Engineer: The target is a tetratricopeptide repeat protein from an unclassified Streptomyces, possibly just one domain of it. The site is mostly helical, with a few loop residues.

The target sequence is: MMLTSSQRENHAEAAAGAEVMKRSSAARRDPLYASLGHMRHANALARLHQPTESLRAMSFAEKAFGRAEDVRPSTWISFYDRAEYNALASYVWTALGEHERAESCLHRTLAAIPDDMVRNKALYTAHLSLSQARQGEVELAAGTGRRAYEMLLPASGSLRTTRTLAVTRQVIEATGTKASEAVSWTEESGRWI

The starting minibinder, of 81 residues, is: SERKKILKALKLGIFLLDEDPDEYLDEDDEVDDDEDEDDEAHDLILEIGDEIAKKNPDIENLEDFAEFVLRVLRRRVRALE

Folding the sequences together gives this model.
């Protein structure tokens, strides 16, 4: 995949920012903050096509996350729980082209999200659909995407979920599939995405 | 300056929260690479984040949270123009 000059600059700056974050007092004080920084570093490195460095950064993120067992949940960083950790890991696997591993992480994310967090479930169901579409599993992706959309209807709009479903539709369309379930979903979703 | 510190925090927040820089940065916003302000920028992100979390108990995940934090930082940058 070829990056534009602007995209390359943004990913390179993100990677550089993560390098200096390791020295910050905030990361030293808060292992969840450190883990988040390492995970974002891994994603930037993956998007820069540096898979060895990306995997090393993921290992650092996991180690820092493990050190957070005593972290109190009173800060905003408590949103970065085990479910969210696995979701962020799925984004790194996606950037590395490891779509089966990304899907596995998203199943773990969805298993850990409480039933009453419907907007959160819809978001990660949409990402699950996208990972399935990128594996060429277009009928499965269409079914999963429909479930994400159905969760979204009663919970009011979520821009991130809608954007992810739109990318999923584009990926399915790009396969040229004639599978009836996939064609039906892409036609249906085109009216509201 | 105060504006430069907040703009640095905004750029670091865009990275940390995996957001699109084009949605939050103007084309002529330049961020100083001076490392001696990095700790202050990170502390500002944590401070603003804690304020937002207290005011918005219905936030369910990090990605929804990111939008609130970055809008606050962007608004503060614009207020100092």
């Amino acid at each position: 995949m070829m990056l534009t000059s602007s995209q390359r600059e943004n990913h390179a700056e993100a990677a550089a920012g993560a390098e200096v974050m390791k020295r910050s007092s905030a990361a030293r004080r808060d292992p969840l903050y450190a883990s988040l920084g390492h995970m974002r570093h891994a994603n930037a490195l993956a998007r820069l096509h540096q898979p060895t460095e990306s995997l090393r950064a993921m290992s650092f993120a996991e180690k820092a996350f493990g050190r957070a067992e005593d972290v109190r949940p009173s800060t905003w960083i408590s949103f970065y729980d085990r479910a969210e950790y696995n979701a962020l890991a799925s984004y790194v696997w996606t950037a590395l082209g490891e779509h089966e591993r990304a899907e596995s992480c998203l199943h773990r994310t969805l298993a850990a999200i409480p039933d009453d967090m419907v907007r959160n479930k819809a978001l990660y169901t949409a990402h699950l659909s996208l990972s399935q579409a990128r594996q060429g599993e277009v009928e499965l992706a269409a079914g999963t995407g429909r479930r994400a959309y159905e969760m979204l209807l009663p919970a009011s709009g979520s821009l991130r979920t809608t954007r992810t479903l739109a990318v999923t539709r584009q990926v399915i369309e790009a396969t040229g599939t004639k599978a009836s379930e996939a064609v039906s979903w892409t036609e249906e979703s085109g009216r509201w995405i | 300056s105060e504006r430069k510190k907040i703009l640095k925090a905004l750029k670091l927040g865009i990275f940390l929260l995996d957001e699109d820089p084009d949605e939050y940065l103007d084309e002529d916003d330049e961020v100083d690479d001076d490392e001696d302000e990095d700790d202050e920028a990170h502390d500002l992100i944590l401070e603003i984040g804690d304020e937002i979390a207290k005011k918005n108990p219905d936030i369910e995940n990090l990605e929804d949270f990111a939008e609130f934090v970055l809008r606050v930082l962007r608004r503060r940058v614009r207020a100092l123009e």

Analyst: Every structure and outcome here is predicted, not measured. At the start, binder L46, A53, I59, L62 and F65 cover an aromatic patch made of target Y33, W76 and F79, while acidic binder residues pair with surrounding arginines. Each round edits the incumbent, the best design so far.

Engineer: Is E35D an upgrade?

Analyst: No, more of a predicted sidegrade. Shortening this binder loop acid loses its salt bridge to target R23, which suggests that the bridge contributes little.

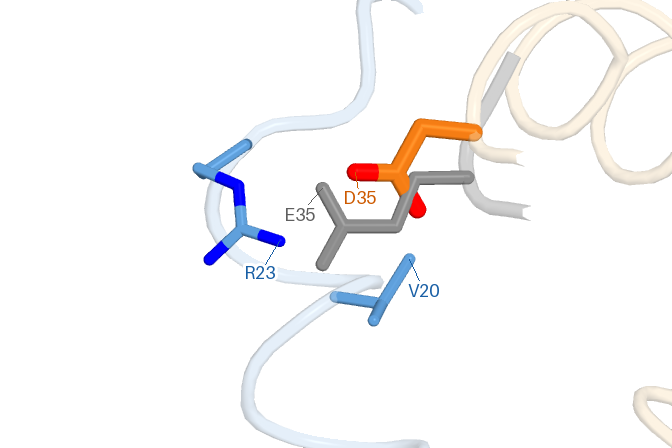
E35D near target V20 and R23, with the old side chain gray, the new one orange and target residues blue. The close-ups each come from a single predicted structure, whose polar contacts are dashed; a bond that most other predictions lack is treated as absent in the text.

Engineer: If E35I/I59R were adopted, would it be worth keeping?

Analyst: No, predicted binding declines. These loop edits remove the acid facing target R23 and put a charge where isoleucine lies against target F79. The variant cannot be placed reliably, so its contacts are unknown, and neither edit can be singled out.

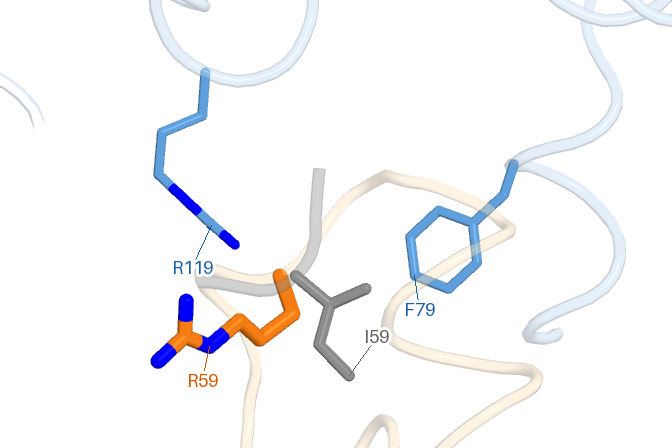
I59R near target F79 and R119, with the variant laid onto the earlier design's pose.

Engineer: I need a binder at least as good as the incumbent. Does N61I clear that bar?

Analyst: Yes, it is predicted to match it, though a tie leaves the incumbent in place. Isoleucine gives up this loop asparagine's hydrogen bond to target N120, and the binder sits differently, so the tie says little about that bond's value.

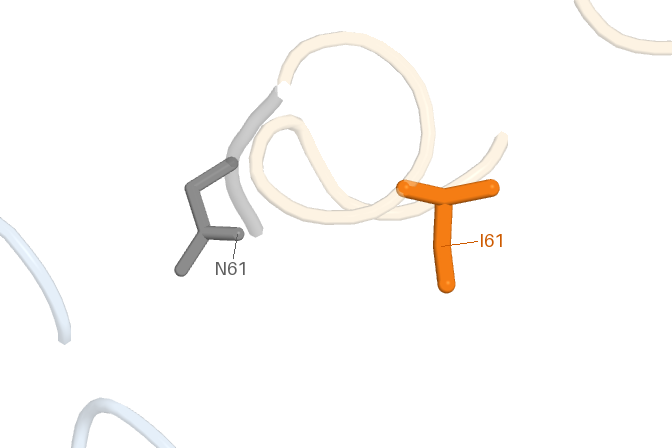
N61I, with the old binder laid onto the new pose and no target residue close enough to draw.

Engineer: Is E60S predicted to strengthen or weaken binding?

Analyst: Neither; predicted binding stays about the same. Like glutamate, serine in this loop touches target M117 and hydrogen-bonds with N120, so the long acidic side chain seems dispensable.

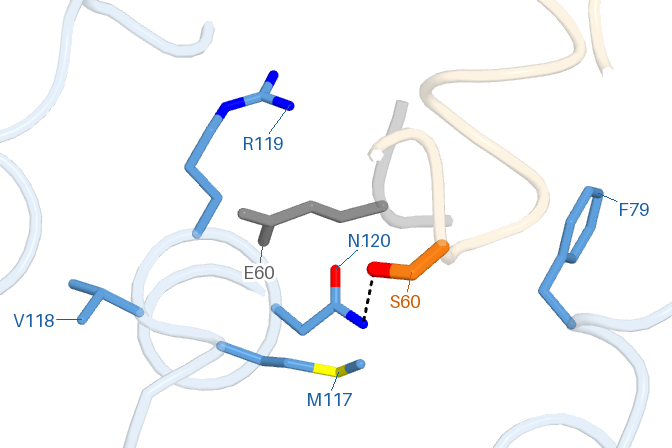
E60S among target F79, M117, V118, R119 and N120.

Engineer: Is E19Y an upgrade over the incumbent?

Analyst: No, it's a sideways move in the prediction. This loop position trades a salt bridge with target R160 for a hydrogen bond to it. A neutral polar partner apparently serves about as well.

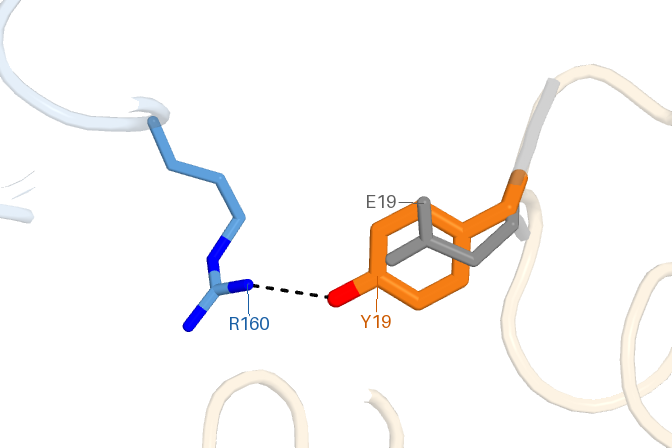
E19Y beside target R160.

Engineer: Does L46F strengthen binding?

Analyst: Yes, it strengthens predicted binding and gives a new incumbent. Both side chains reach from the binder's second helix to target Y33 and W76, but the broader ring probably fills that aromatic patch better. Binder E67 also gains a salt bridge to target R160.

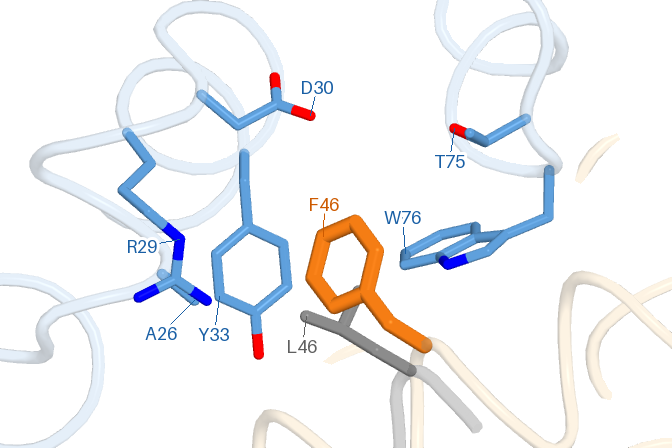
L46F with target residues including A26, Y33 and W76.

Engineer: Is D18E an upgrade?

Analyst: No, it is modelled as a sidegrade. The loop aspartate forms a salt bridge with target R40, which the longer glutamate only grazes. New contacts, such as binder L17 against target W76, may offset the loss.

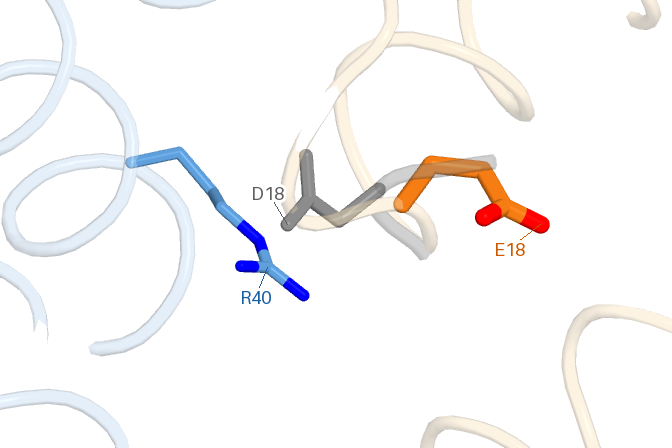
D18E beside target R40.

Engineer: Would F15Y be worth keeping?

Analyst: Yes, predicted binding improves, and it is carried forward. This first-helix ring stays against target A14 and G17, leaves A18, M21 and R40, and hydrogen-bonds to E13. The added hydroxyl plausibly suits a surface where small residues border an acid.

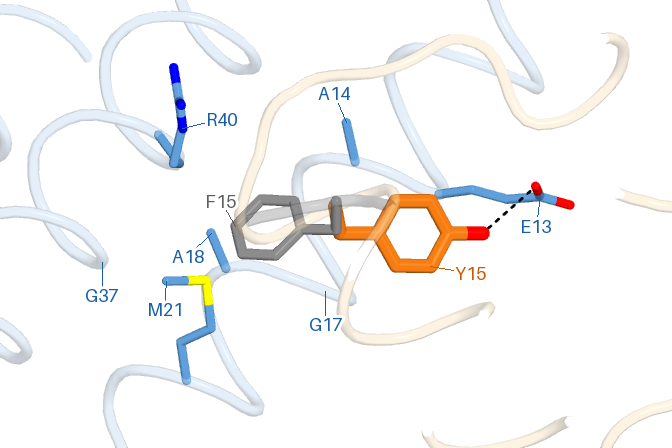
F15Y with target residues including E13, A14, G17 and R40.

Engineer: Is L12F/E67V at least as good as the incumbent?

Analyst: Yes, it is expected to match it, without replacing it. Position 12 in the first helix touches target V20 either way, while valine in the third helix loses the salt bridge to target R160. Both edits may be neutral, or they may cancel.

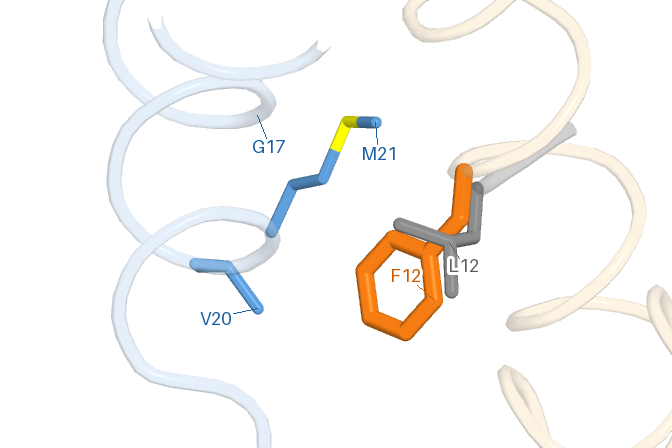
L12F near target G17, V20 and M21.

Engineer: Is F65Y predicted to strengthen or weaken binding?

Analyst: To weaken it, by a lot. This third-helix ring still lies against target W76 and F79, so the contacts don't explain the drop. One possibility is that the hydroxyl is buried without a hydrogen-bond partner.

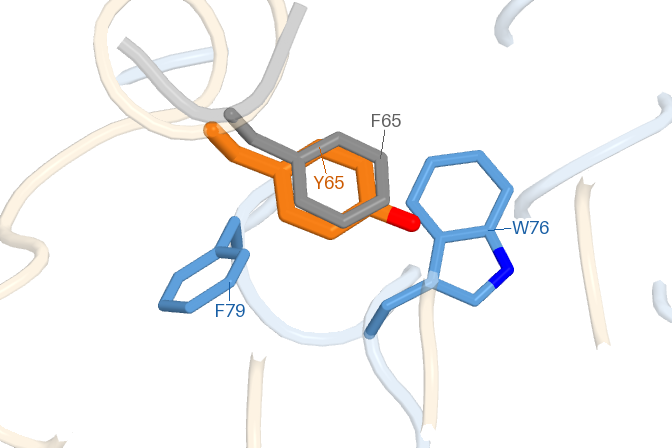
F65Y beside target W76 and F79.

Engineer: Is L16M an upgrade over the incumbent?

Analyst: Yes, it's a predicted upgrade, and it is kept. This first-helix position retains its contacts with target M21, Y33 and W76 and its backbone hydrogen bond to R40. Nothing there explains the gain, though flexible, unbranched methionine may fit more comfortably.

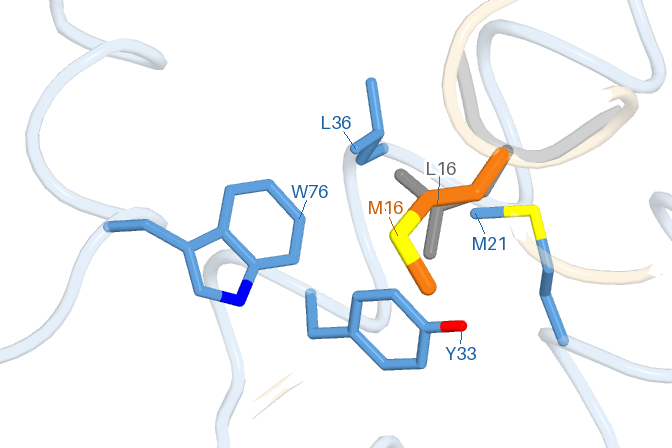
L16M among target M21, Y33, L36 and W76.

Engineer: Does D38L/H42F strengthen binding?

Analyst: No, predicted binding gets far weaker. In the second helix, leucine still touches target V20 but loses the salt bridge to R23. Phenylalanine rests on target V20, M21 and S24, without histidine's hydrogen bond to Y33. Lost polar pairing or added bulk could be responsible; this round cannot separate the edits.

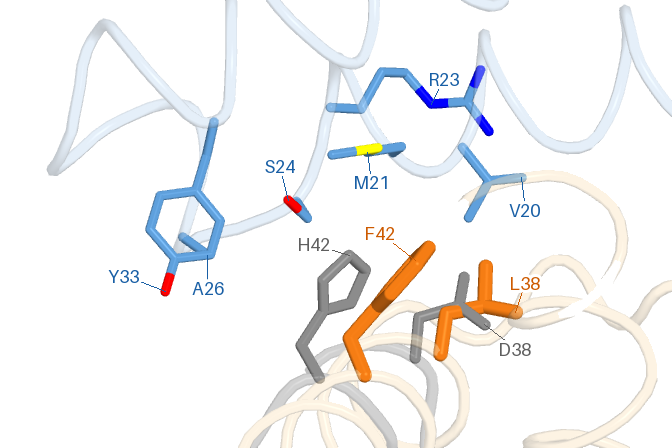
D38L/H42F with target residues including V20, R23, S24 and Y33.

Engineer: Is H42S/V69I an upgrade?

Analyst: Yes, a predicted upgrade, and both edits enter the incumbent. Serine keeps the hydrogen bond to target Y33 while withdrawing from V20 and S24, and binder L12 gains contact with target G17 and V20. Position 69, in the third helix, has no lasting target contact before or after. It might improve the binder's own packing, so neither edit gets sole credit.

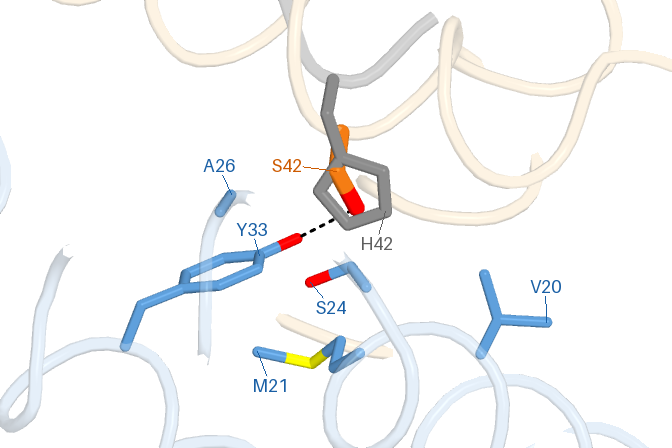
H42S with target residues including V20, S24 and Y33.

Engineer: If E35Y were adopted, would it be worth keeping?

Analyst: No, computed binding declines. The loop glutamate now only brushes target R23, whereas tyrosine settles on G17 and V20. Meanwhile, binder D18 and E19 lose salt bridges to target R47 and R160, so accommodating the ring may disturb the interface elsewhere.

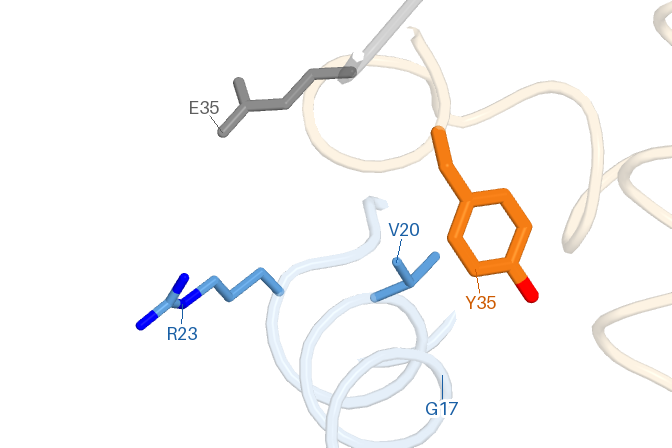
E35Y near target G17, V20 and R23.

Engineer: Does I59A clear the bar set by the incumbent?

Analyst: No, it is predicted to fall short. Isoleucine rests against target F79, while alanine scarcely reaches F79 or R119. Binder A53 also loses touch with that ring, which suggests that this loop needs hydrophobic bulk to cover it.

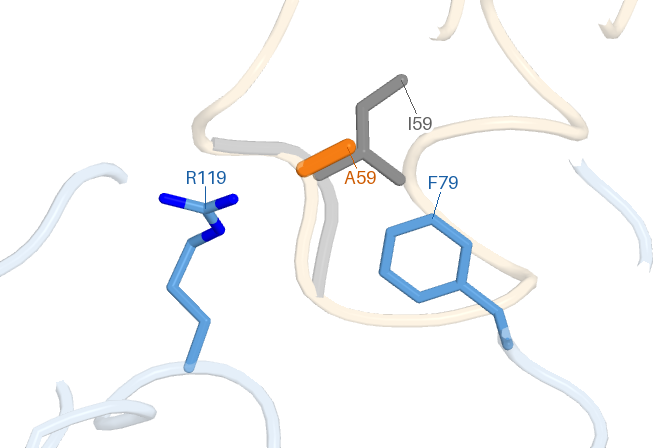
I59A near target F79 and R119.

Engineer: Is S42V predicted to strengthen or weaken binding?

Analyst: Neither; predicted binding barely changes, so serine stays. Valine touches target S24 and Y33 without the hydrogen bond. That bond therefore seems optional, and its loss alone is unlikely to explain D38L/H42F.

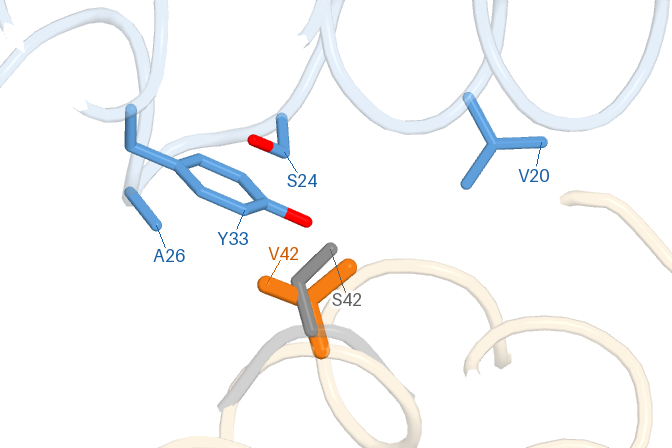
S42V among target V20, S24, A26 and Y33.

Engineer: Is F46D an upgrade over the incumbent?

Analyst: No, it's a large predicted downgrade. Phenylalanine lies against target A26, D30, Y33 and W76. Aspartate hydrogen-bonds to Y33 and W76 but keeps close packing only with Y33. Those bonds probably cannot repay the lost nonpolar surface and the cost of burying a charge near target D30.

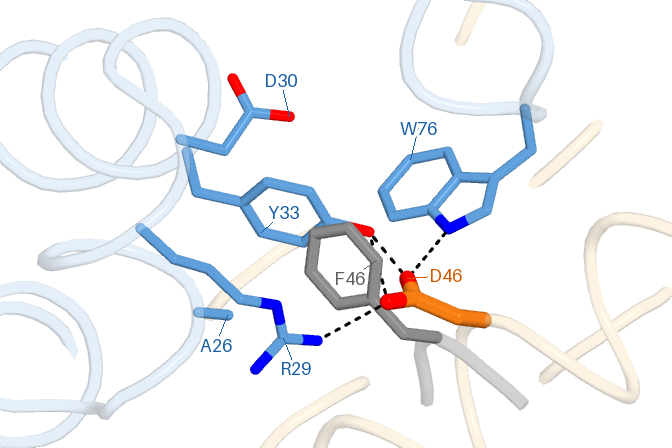
F46D with target residues including D30, Y33 and W76.

Engineer: Does K11R strengthen binding?

Analyst: No, modelled binding stays about the same. Either side chain forms a salt bridge from the first helix to target E13, so the two positive groups look interchangeable.

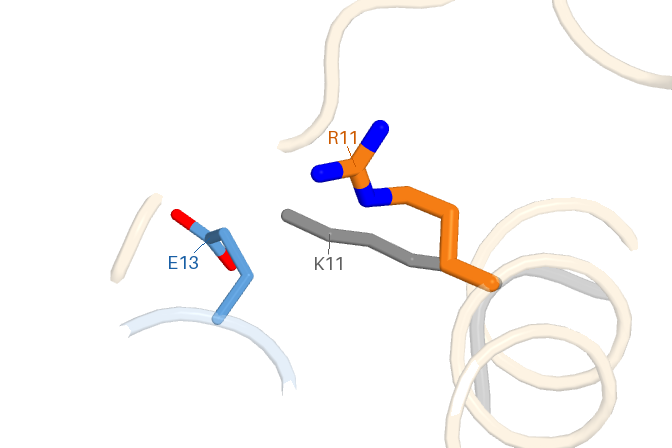
K11R beside target E13.

Engineer: Which design is best overall?

Analyst: The one carrying F15Y/L16M/H42S/L46F/V69I. It is predicted to bind far better than the start, and its interface is modelled with confidence.

Its sequence is: SERKKILKALKLGIYMLDEDPDEYLDEDDEVDDDEDEDDEASDLIFEIGDEIAKKNPDIENLEDFAEFILRVLRRRVRALE

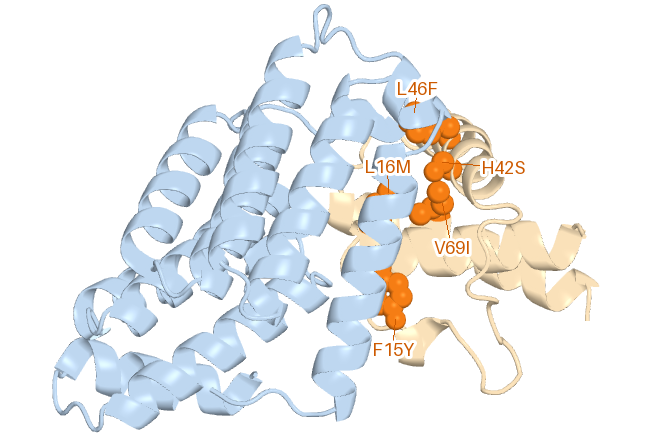
The whole final complex, with the target pale blue, the binder pale orange and side chains that differ from the start as orange spheres.

Engineer: What does this target want from a binder?

Analyst: The predictions favor hydrophobic cover over target Y33, W76 and F79. On the binder, that means phenylalanine at 46 and 65, methionine at 16 and a substantial nonpolar side chain such as isoleucine at 59. They also favor tyrosine at 15, where target E13 or, in the final design, N10 offers a hydrogen bond. Compact serine or valine suits 42, at least alongside I69. Binder positions 11, 18, 19 and 60 tolerate the polar replacements tried, without gain.

The predictions disfavor an acid at 46, a hydroxyl on the ring at 65, alanine at 59, tyrosine at 35, and the pairs D38L/H42F and E35I/I59R. Above all, they favor preserving nonpolar packing on the aromatic patch over exchanging it for hydrogen bonds.